The target is a ParB/Sulfiredoxin domain-containing protein from Alphaproteobacteria.

Target sequence: MNRQERRKANRGKPKVLATIRREIFTTTNLGDKEVHLDVGRMREWAEKHIEPQKMQIVAEHVKWLVEGGTVTQDRVMGYTINQIPKPILVCEHPEGLGDEIVDGNHTYVAMALSWAQAVQVGLAAPSDTPFVVGYGLTPEQWRPFVVPASQLRKRG

Starting nanobody, numbered sequentially along its chain: DVQLVESGGGLVQPGGSLRLSCAYSGSISSIRFMDWYRQAPGKERELVAGITIGYNGGADSTNYADSVKGRFTISRDSAKNTVYLQMNSLKPEDTAVYYCNALRVTPLSAEDYWGQGTQVTVSS

Predicted complex (target, then binder):
Amino acid sequence: MNRQERRKANRGKPKVLATIRREIFTTTNLGDKEVHLDVGRMREWAEKHIEPQKMQIVAEHVKWLVEGGTVTQDRVMGYTINQIPKPILVCEHPEGLGDEIVDGNHTYVAMALSWAQAVQVGLAAPSDTPFVVGYGLTPEQWRPFVVPASQLRKRG
Amino acid sequence: DVQLVESGGGLVQPGGSLRLSCAYSGSISSIRFMDWYRQAPGKERELVAGITIGYNGGADSTNYADSVKGRFTISRDSAKNTVYLQMNSLKPEDTAVYYCNALRVTPLSAEDYWGQGTQVTVSS
């Protein structure tokens, strides 16, 4: 899709359609600049076009999410008991410098903590590694869901 | 790759102070933890102090080994890509080679990078 076609598509949408709230995830971890991703639309696309896969949980990433305050233990406990979590969304960095969870950070941590508790009480073996199910999106796949910052700001 | 360069070591009298620096460069966007370790002769390498880099511009958090709490302060200047270890009230038992460590962490991987170390000697 070229630049002209994207601009025409955006201009052709009535204001009535804009009453639907977007689920926007904002990060600086997918490039040199801040990006805003429409993760609601991304999830709808991923569910139709790619297969979810097992992703091994990295303990150091769990530590980072918890110590940084992004994920709190109280919120994670709301996810853990008798729930089958939906797959997380993971975007690949364009230069291979590290992937980003754009939806499902609480699920990622919840699975890690549930596993640690199961090991502690003898319901799981320490030798088994915890995993989460997720959709992995390449840059070609997630770039169409970038929302320009100009569409997020109020007009002066 | 990530490159780490330590500096600031040296010889100091008990009760003295030193400030160590660790300049980091390269592909640093996924570095989530910056730590100082030390290794005294005949001993295992031990964690001294660490910084957890805040998510999406949030505040960094710090942690310290019990043996250095109240005497050492770790800090980070993100504009200079440098981590510091301010060491006050130095004791002979602080004598060691001090190493800077950076940990790149993603949801799918973790990887350590180490500097070459800088010698700190506390002696009368």

Nothing here is measured in a laboratory: all structures and effects on binding are computed predictions.

## Mutant 1: R104Q

The first change replaces the binder's charged R104, in CDR3, with neutral glutamine. The starting design cannot be placed reliably on the target, so the arginine's partners are unknown. R104Q is predicted to leave the binder holding the target less tightly. The mutant's placement is also uncertain, so contacts offer no explanation. R104 stays.

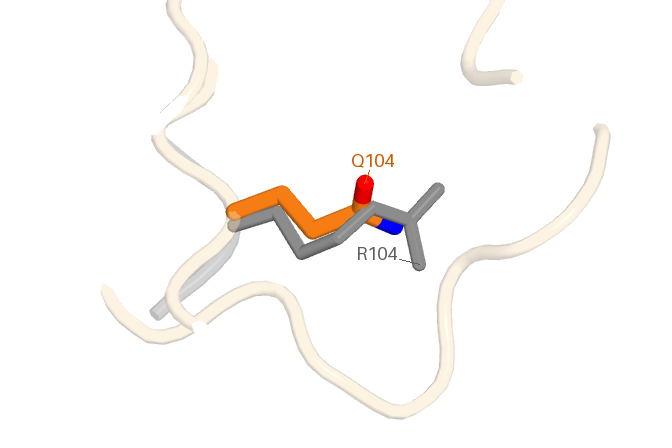
R104Q with the old binder laid onto the new pose, the old side chain gray and the new one orange; target residues, blue in close-ups, are too distant to be drawn here. Here and below, any dashes link polar atoms that lie close in one sampled model; the text goes by what most predictions agree on, which may be fewer bonds.

## Mutant 2: F33Q

In CDR1, aromatic F33, whose partners are likewise unknown, becomes polar glutamine. For F33Q, the computed verdict on binding is unfavorable. Again no dependable pose emerges. The ring may supply useful nonpolar surface, though this is only an inference from chemistry. The starting sequence remains the best design so far.

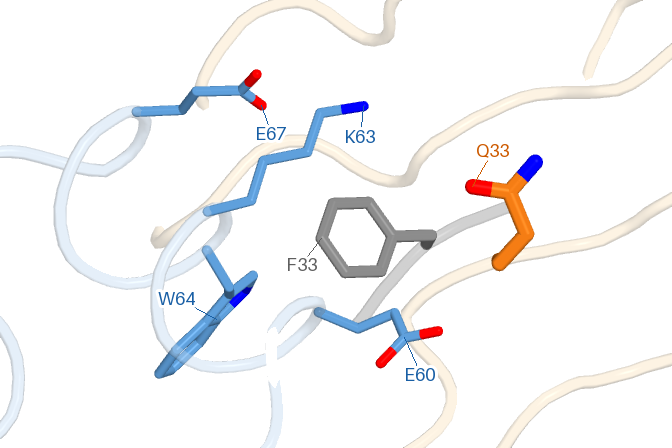
F33Q with target E60, K63, W64 and E67.

## Mutant 3: S29N/Y55R

S29 in CDR1 becomes asparagine and Y55 in CDR2 becomes arginine, with no known contacts for either old residue. In the S29N/Y55R mutant, predicted recognition of the target is better.

The binder now has a credible pose. Its R55 lies against target W64 and T70 and forms a salt bridge with E100, while its N29 only grazes target N29, H93 and L97. Arginine can both cover an aromatic ring and pair with an acid, which may suit this site, but neither change is tested alone. Both carry forward.

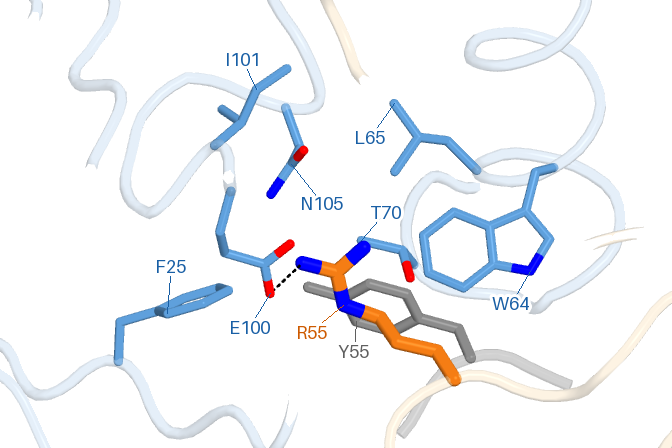
Y55R with target residues including W64, T70 and E100.

## Mutant 4: N56S/P107Y

Binder N56, in CDR2, hydrogen-bonds to target T28. Binder P107, in CDR3, nestles among target H61, D99, I101 and Y108, with a hydrogen bond from its backbone to Y108. N56S/P107Y is expected to leave the binder gripping far less tightly.

The pose becomes unreliable. Serine may be too short to reach target T28, and tyrosine too bulky for the proline's place. Both changes are dropped.

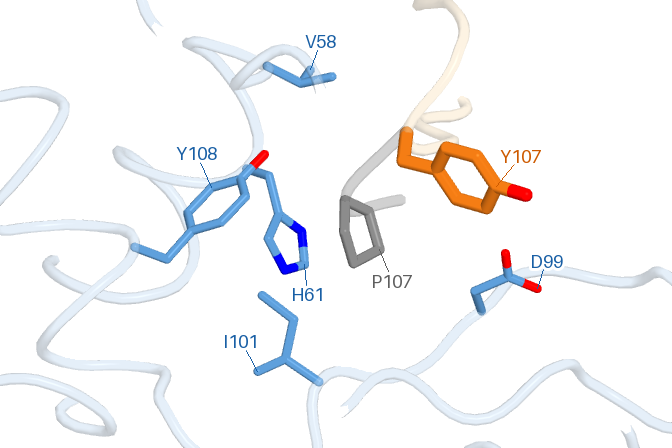
P107Y laid onto the earlier pose, with target V58, H61, D99, I101 and Y108.

## Mutant 5: P107S

Here the same proline, resting on target H61, D99, I101 and Y108, changes alone to serine. Looking at P107S, the predicted binding verdict is strongly unfavorable.

No trustworthy complex results. Since even a small replacement does harm, the likely loss is proline's nonpolar ring, its restraint on the loop backbone, or both. P107 stays.

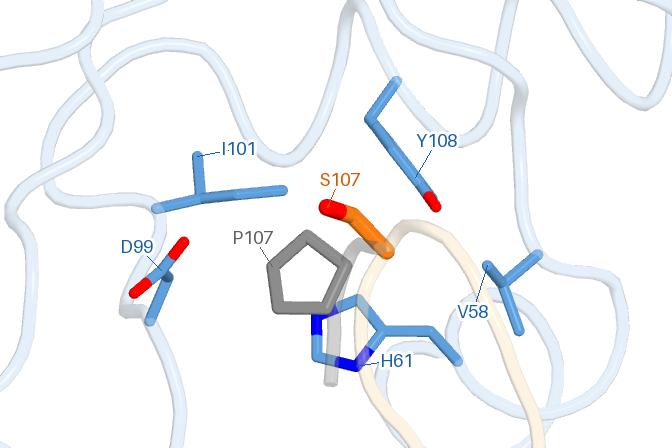
P107S laid onto the earlier pose, with target V58, H61, D99, I101 and Y108.

## Mutant 6: F33V/R55L

Binder F33 contacts target E60, K63 and W64 along a helix, while binder R55 touches target W64 and T70 and pairs with E100. In the F33V/R55L mutant, modelled recognition is far poorer.

The binder loses its defined placement. Both replacements are smaller and aliphatic, so they plausibly remove flat surfaces around target W64, and leucine also gives up arginine's polar interactions. Their separate costs are unknown, and neither is kept.

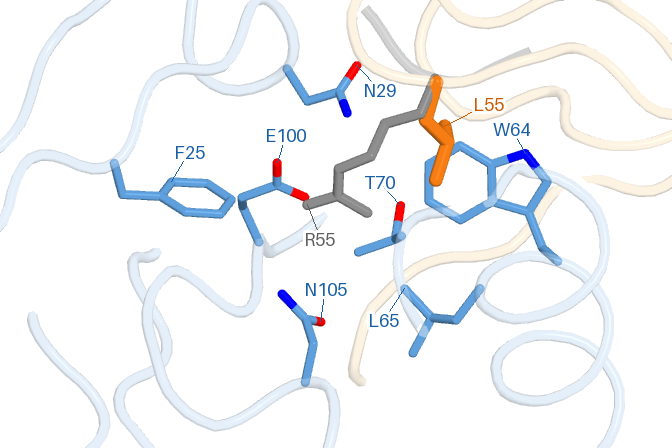
R55L laid onto the earlier pose, with target residues including W64, T70 and E100.

## Mutant 7: R32K

In CDR1, R32 leans on target W64, and lysine preserves its positive charge. By prediction, R32K leaves the binder holding the target more tightly.

K32 meets the same tryptophan, so the contacts do not explain the gain. Its smaller tip may simply fit more easily. This becomes the best design so far.

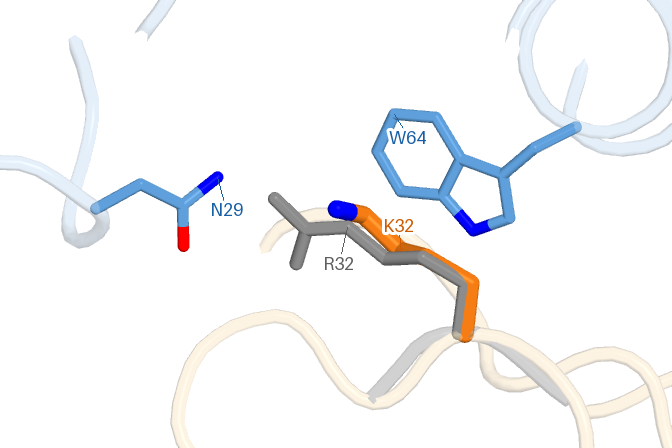
R32K with target N29 and W64.

## Mutant 8: A110G

A110, in CDR3, touches target E60, and glycine removes its methyl group. For A110G, the computed binding verdict is strongly unfavorable.

The mutant cannot be positioned with confidence. Glycine probably costs a small packing surface and also loosens the loop, making it harder to order on binding. A110 is retained.

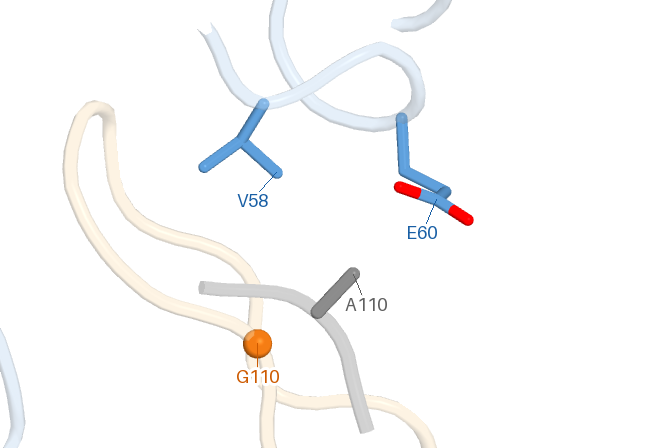
A110G with target V58 and E60.

## Mutant 9: R55E/N56L/L103M

Binder R55 contacts target W64 and E100, binder N56 hydrogen-bonds to target T28, and L103 in CDR3 rests against target E60. In the R55E/N56L/L103M mutant, predicted recognition is much poorer.

There is no reliable pose to inspect. Glutamate would put a negative charge near target E100, leucine's side chain cannot hydrogen-bond, and methionine is more flexible than the leucine it replaces. Any of these could contribute, and all are discarded.

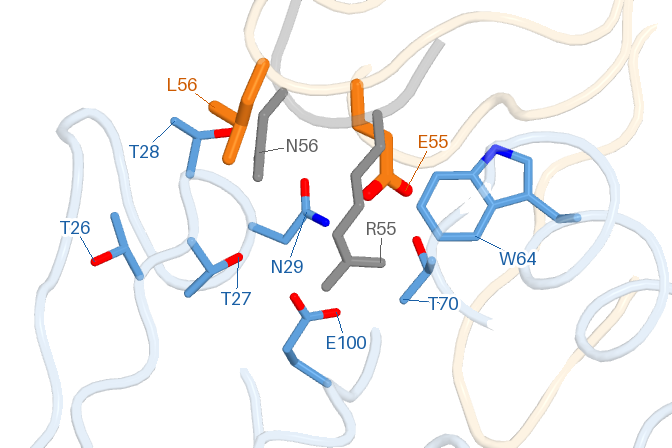
R55E/N56L laid onto the earlier pose, with target residues including T28, W64 and E100.

## Mutant 10: V105T

V105, in CDR3, sits against target E60 and H61. Threonine has nearly the same shape, with a hydroxyl in place of one methyl. V105T is expected to make the binder hold on more tightly.

T105 keeps both contacts and adds hydrogen bonds to the backbone and side chain of target H61. These apparently outweigh losses elsewhere: binder F33 leaves target E60, and binder R55 loses its salt bridge to target E100. Matching the old shape while satisfying a polar neighbor is the likely advantage. T105 joins the best design so far.

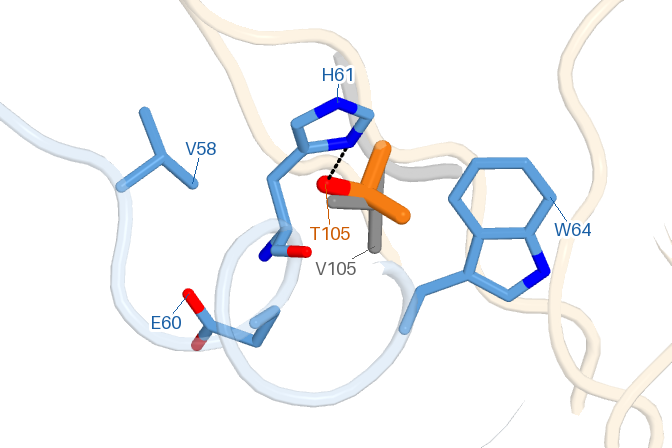
V105T with target V58, E60, H61 and W64.

## Mutant 11: L103S

Binder L103, still against target E60, now changes alone to small, polar serine. Looking at L103S, the modelled binding verdict is strongly unfavorable.

S103 makes no lasting target contact. Binder N29 loses a hydrogen bond to the backbone of target L97, and binder T105 loses one to target H61, suggesting that leucine's bulk supports the wider interface. The salt bridge from binder R55 to target E100 returns without rescuing the mutant. L103 stays.

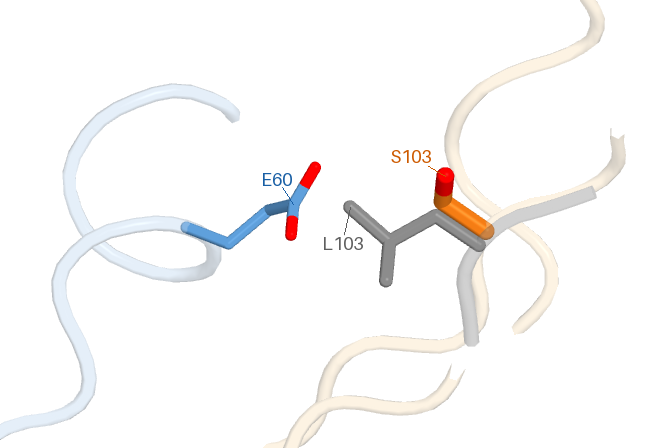
L103S with target E60.

## Mutant 12: N29Q/K32I

In CDR1, N29 touches target L97 and hydrogen-bonds to its backbone, while K32 lies on target W64. In the N29Q/K32I mutant, computed recognition is far poorer.

The pose becomes uncertain. Glutamine may carry the amide past its partner, and branched isoleucine may fit the tryptophan less well than flexible lysine. The effects cannot be separated, and neither change carries forward.

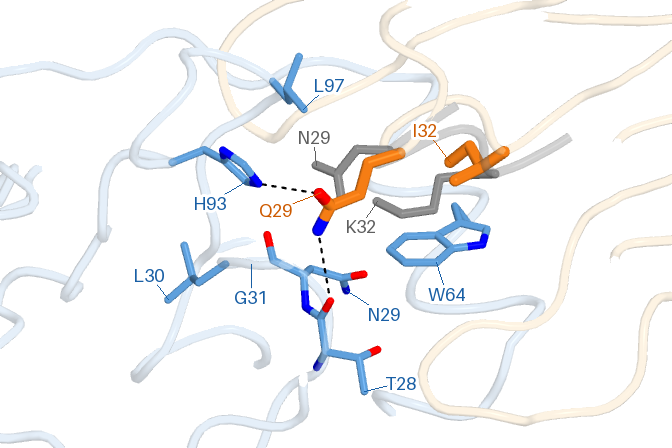
N29Q/K32I with target residues including N29, W64, H93 and L97.

## Mutant 13: S30N/G58K/T106G

S30 in CDR1 only brushes target L97 and G98, G58 in CDR2 has no consistent partner, and T106 in CDR3 touches target G98. S30N/G58K/T106G is predicted to leave the binder attached more tightly.

Binder N30 meets target N29 and hydrogen-bonds to the backbones of target L97 and D99. The backbone of binder G106 bonds to target Q56, while binder K58 just skims target G68. Binder N29 shifts from target L97 to target N29 and the backbones of T28 and G31, and binder R55 loses its packing against target T70.

Asparagine's reach and glycine's backbone freedom may allow a closer fit, though no single change can claim the gain. All three enter the best design so far.

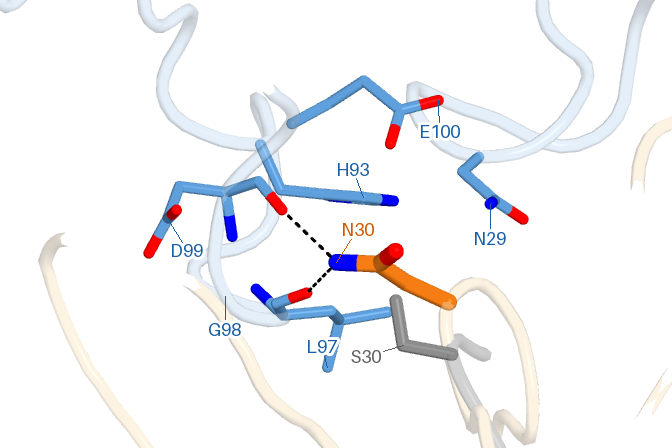
S30N with target residues including N29, L97, G98 and D99.

## Mutant 14: N29Q/K32R/R104E

Binder N29 now hydrogen-bonds to target T28, G31 and H93. Binder K32 rests on target W64, and binder R104 on target L97. For N29Q/K32R/R104E, the predicted binding verdict is strongly unfavorable.

The binder adopts a different pose, in which its R32 forms a salt bridge with target E51 and its Q29 and E104 find no stable partners. Together, the longer amide, restored arginine and reversed charge presumably undermine the earlier fit. None is kept.

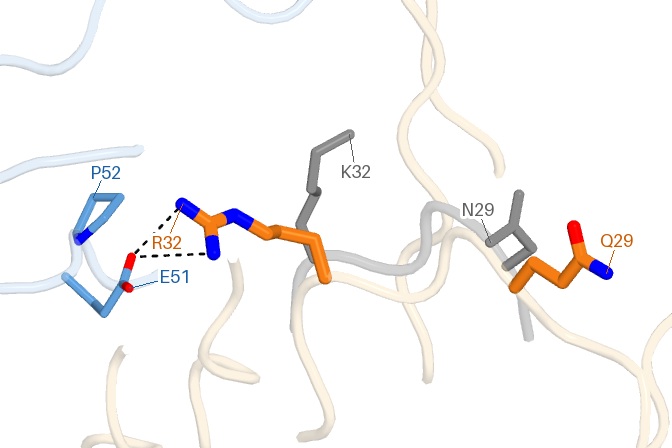
N29Q/K32R with the old binder laid onto the new pose, beside target E51 and P52.

## Mutant 15: N29H/T105W

Binder N29, bonded to target T28, G31 and H93, becomes histidine. Binder T105, which fits against target V58, E60 and H61 and hydrogen-bonds to H61, becomes tryptophan. In the N29H/T105W mutant, recognition is expected to be far poorer.

No convincing pose remains. Tryptophan probably crowds a site suited to threonine and removes its hydroxyl, although histidine may share the cost. Both changes are dropped.

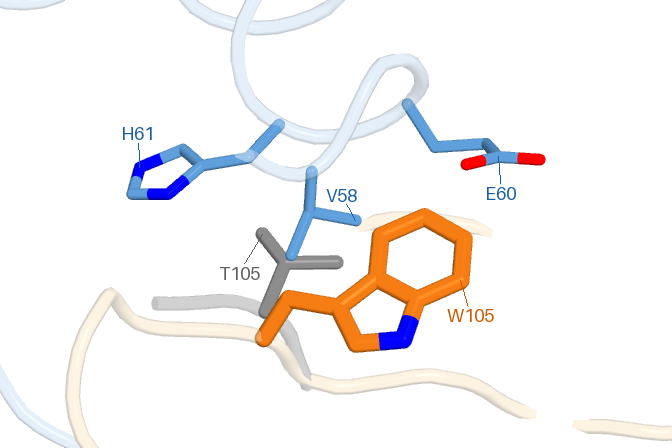
T105W with target V58, E60 and H61.

## Mutant 16: N29H

Histidine alone now replaces binder N29, which touches target N29 and G31 and hydrogen-bonds to H93 and the backbones of T28 and G31. By prediction, N29H leaves the binder holding less tightly.

H29 keeps the bonds to the target backbone but only touches target H93. Binder N30 loses its bond to the backbone of target D99, while binder P107 gains contact with D99. The compact amide seems to fit this network better than a ring. The loss is milder than with N29H/T105W, implying that tryptophan does harm of its own. The binder keeps N29.

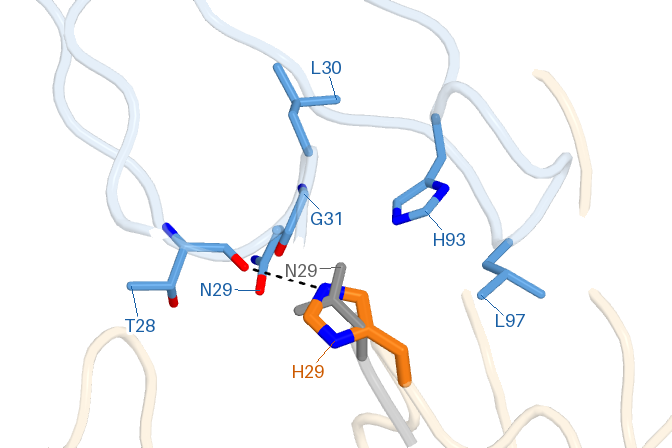
N29H with target residues including T28, G31 and H93.

## The final design

The best design overall is mutant 13, carrying S29N/S30N/R32K/Y55R/G58K/V105T/T106G. It is predicted to bind far better than the start, with a confidently modelled interface.

Final sequence: DVQLVESGGGLVQPGGSLRLSCAYSGSINNIKFMDWYRQAPGKERELVAGITIGRNGKADSTNYADSVKGRFTISRDSAKNTVYLQMNSLKPEDTAVYYCNALRTGPLSAEDYWGQGTQVTVSS

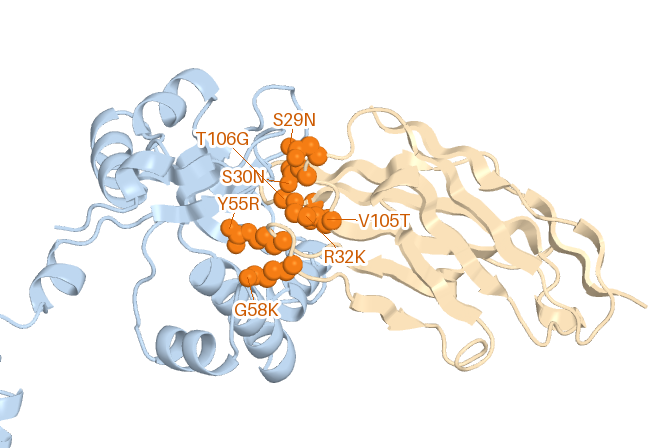
The final complex, with the target pale blue, the binder pale orange and side chains that differ from the start as orange spheres.

## What this target wants from a binder

The predictions favor compact amides facing the target's exposed backbone. Binder N29 bonds to target T28 and G31, binder N30 to target L97 and D99, and binder N56 to target T26 and T28. Of these positions, only 29 is tested alone.

Around target W64, they favor long or flat side chains: lysine at binder position 32, phenylalanine at 33 and, judging from combined changes, arginine at 55. That arginine ends up against target F25 and W64 and bonded to T26 and T70, so its early salt bridge appears dispensable.

In CDR3, they favor nonpolar L103 and A110, both seen against target E60, arginine at 104 beside target L97, and a small hydroxyl-bearing residue at 105 for target H61. The backbones of binder G106 and P107 bond to target Q56, and the proline occupies a hydrophobic patch of target M55, I88, V90, I101 and Y108. Binder L108 and S109, never varied, hydrogen-bond to target D99.

The predictions argue against enlarging binder positions 29 or 105, trimming 103 or 110, and replacing F33 or P107. Acidic residues at 55 or 104 also look risky, though they appear only alongside other changes.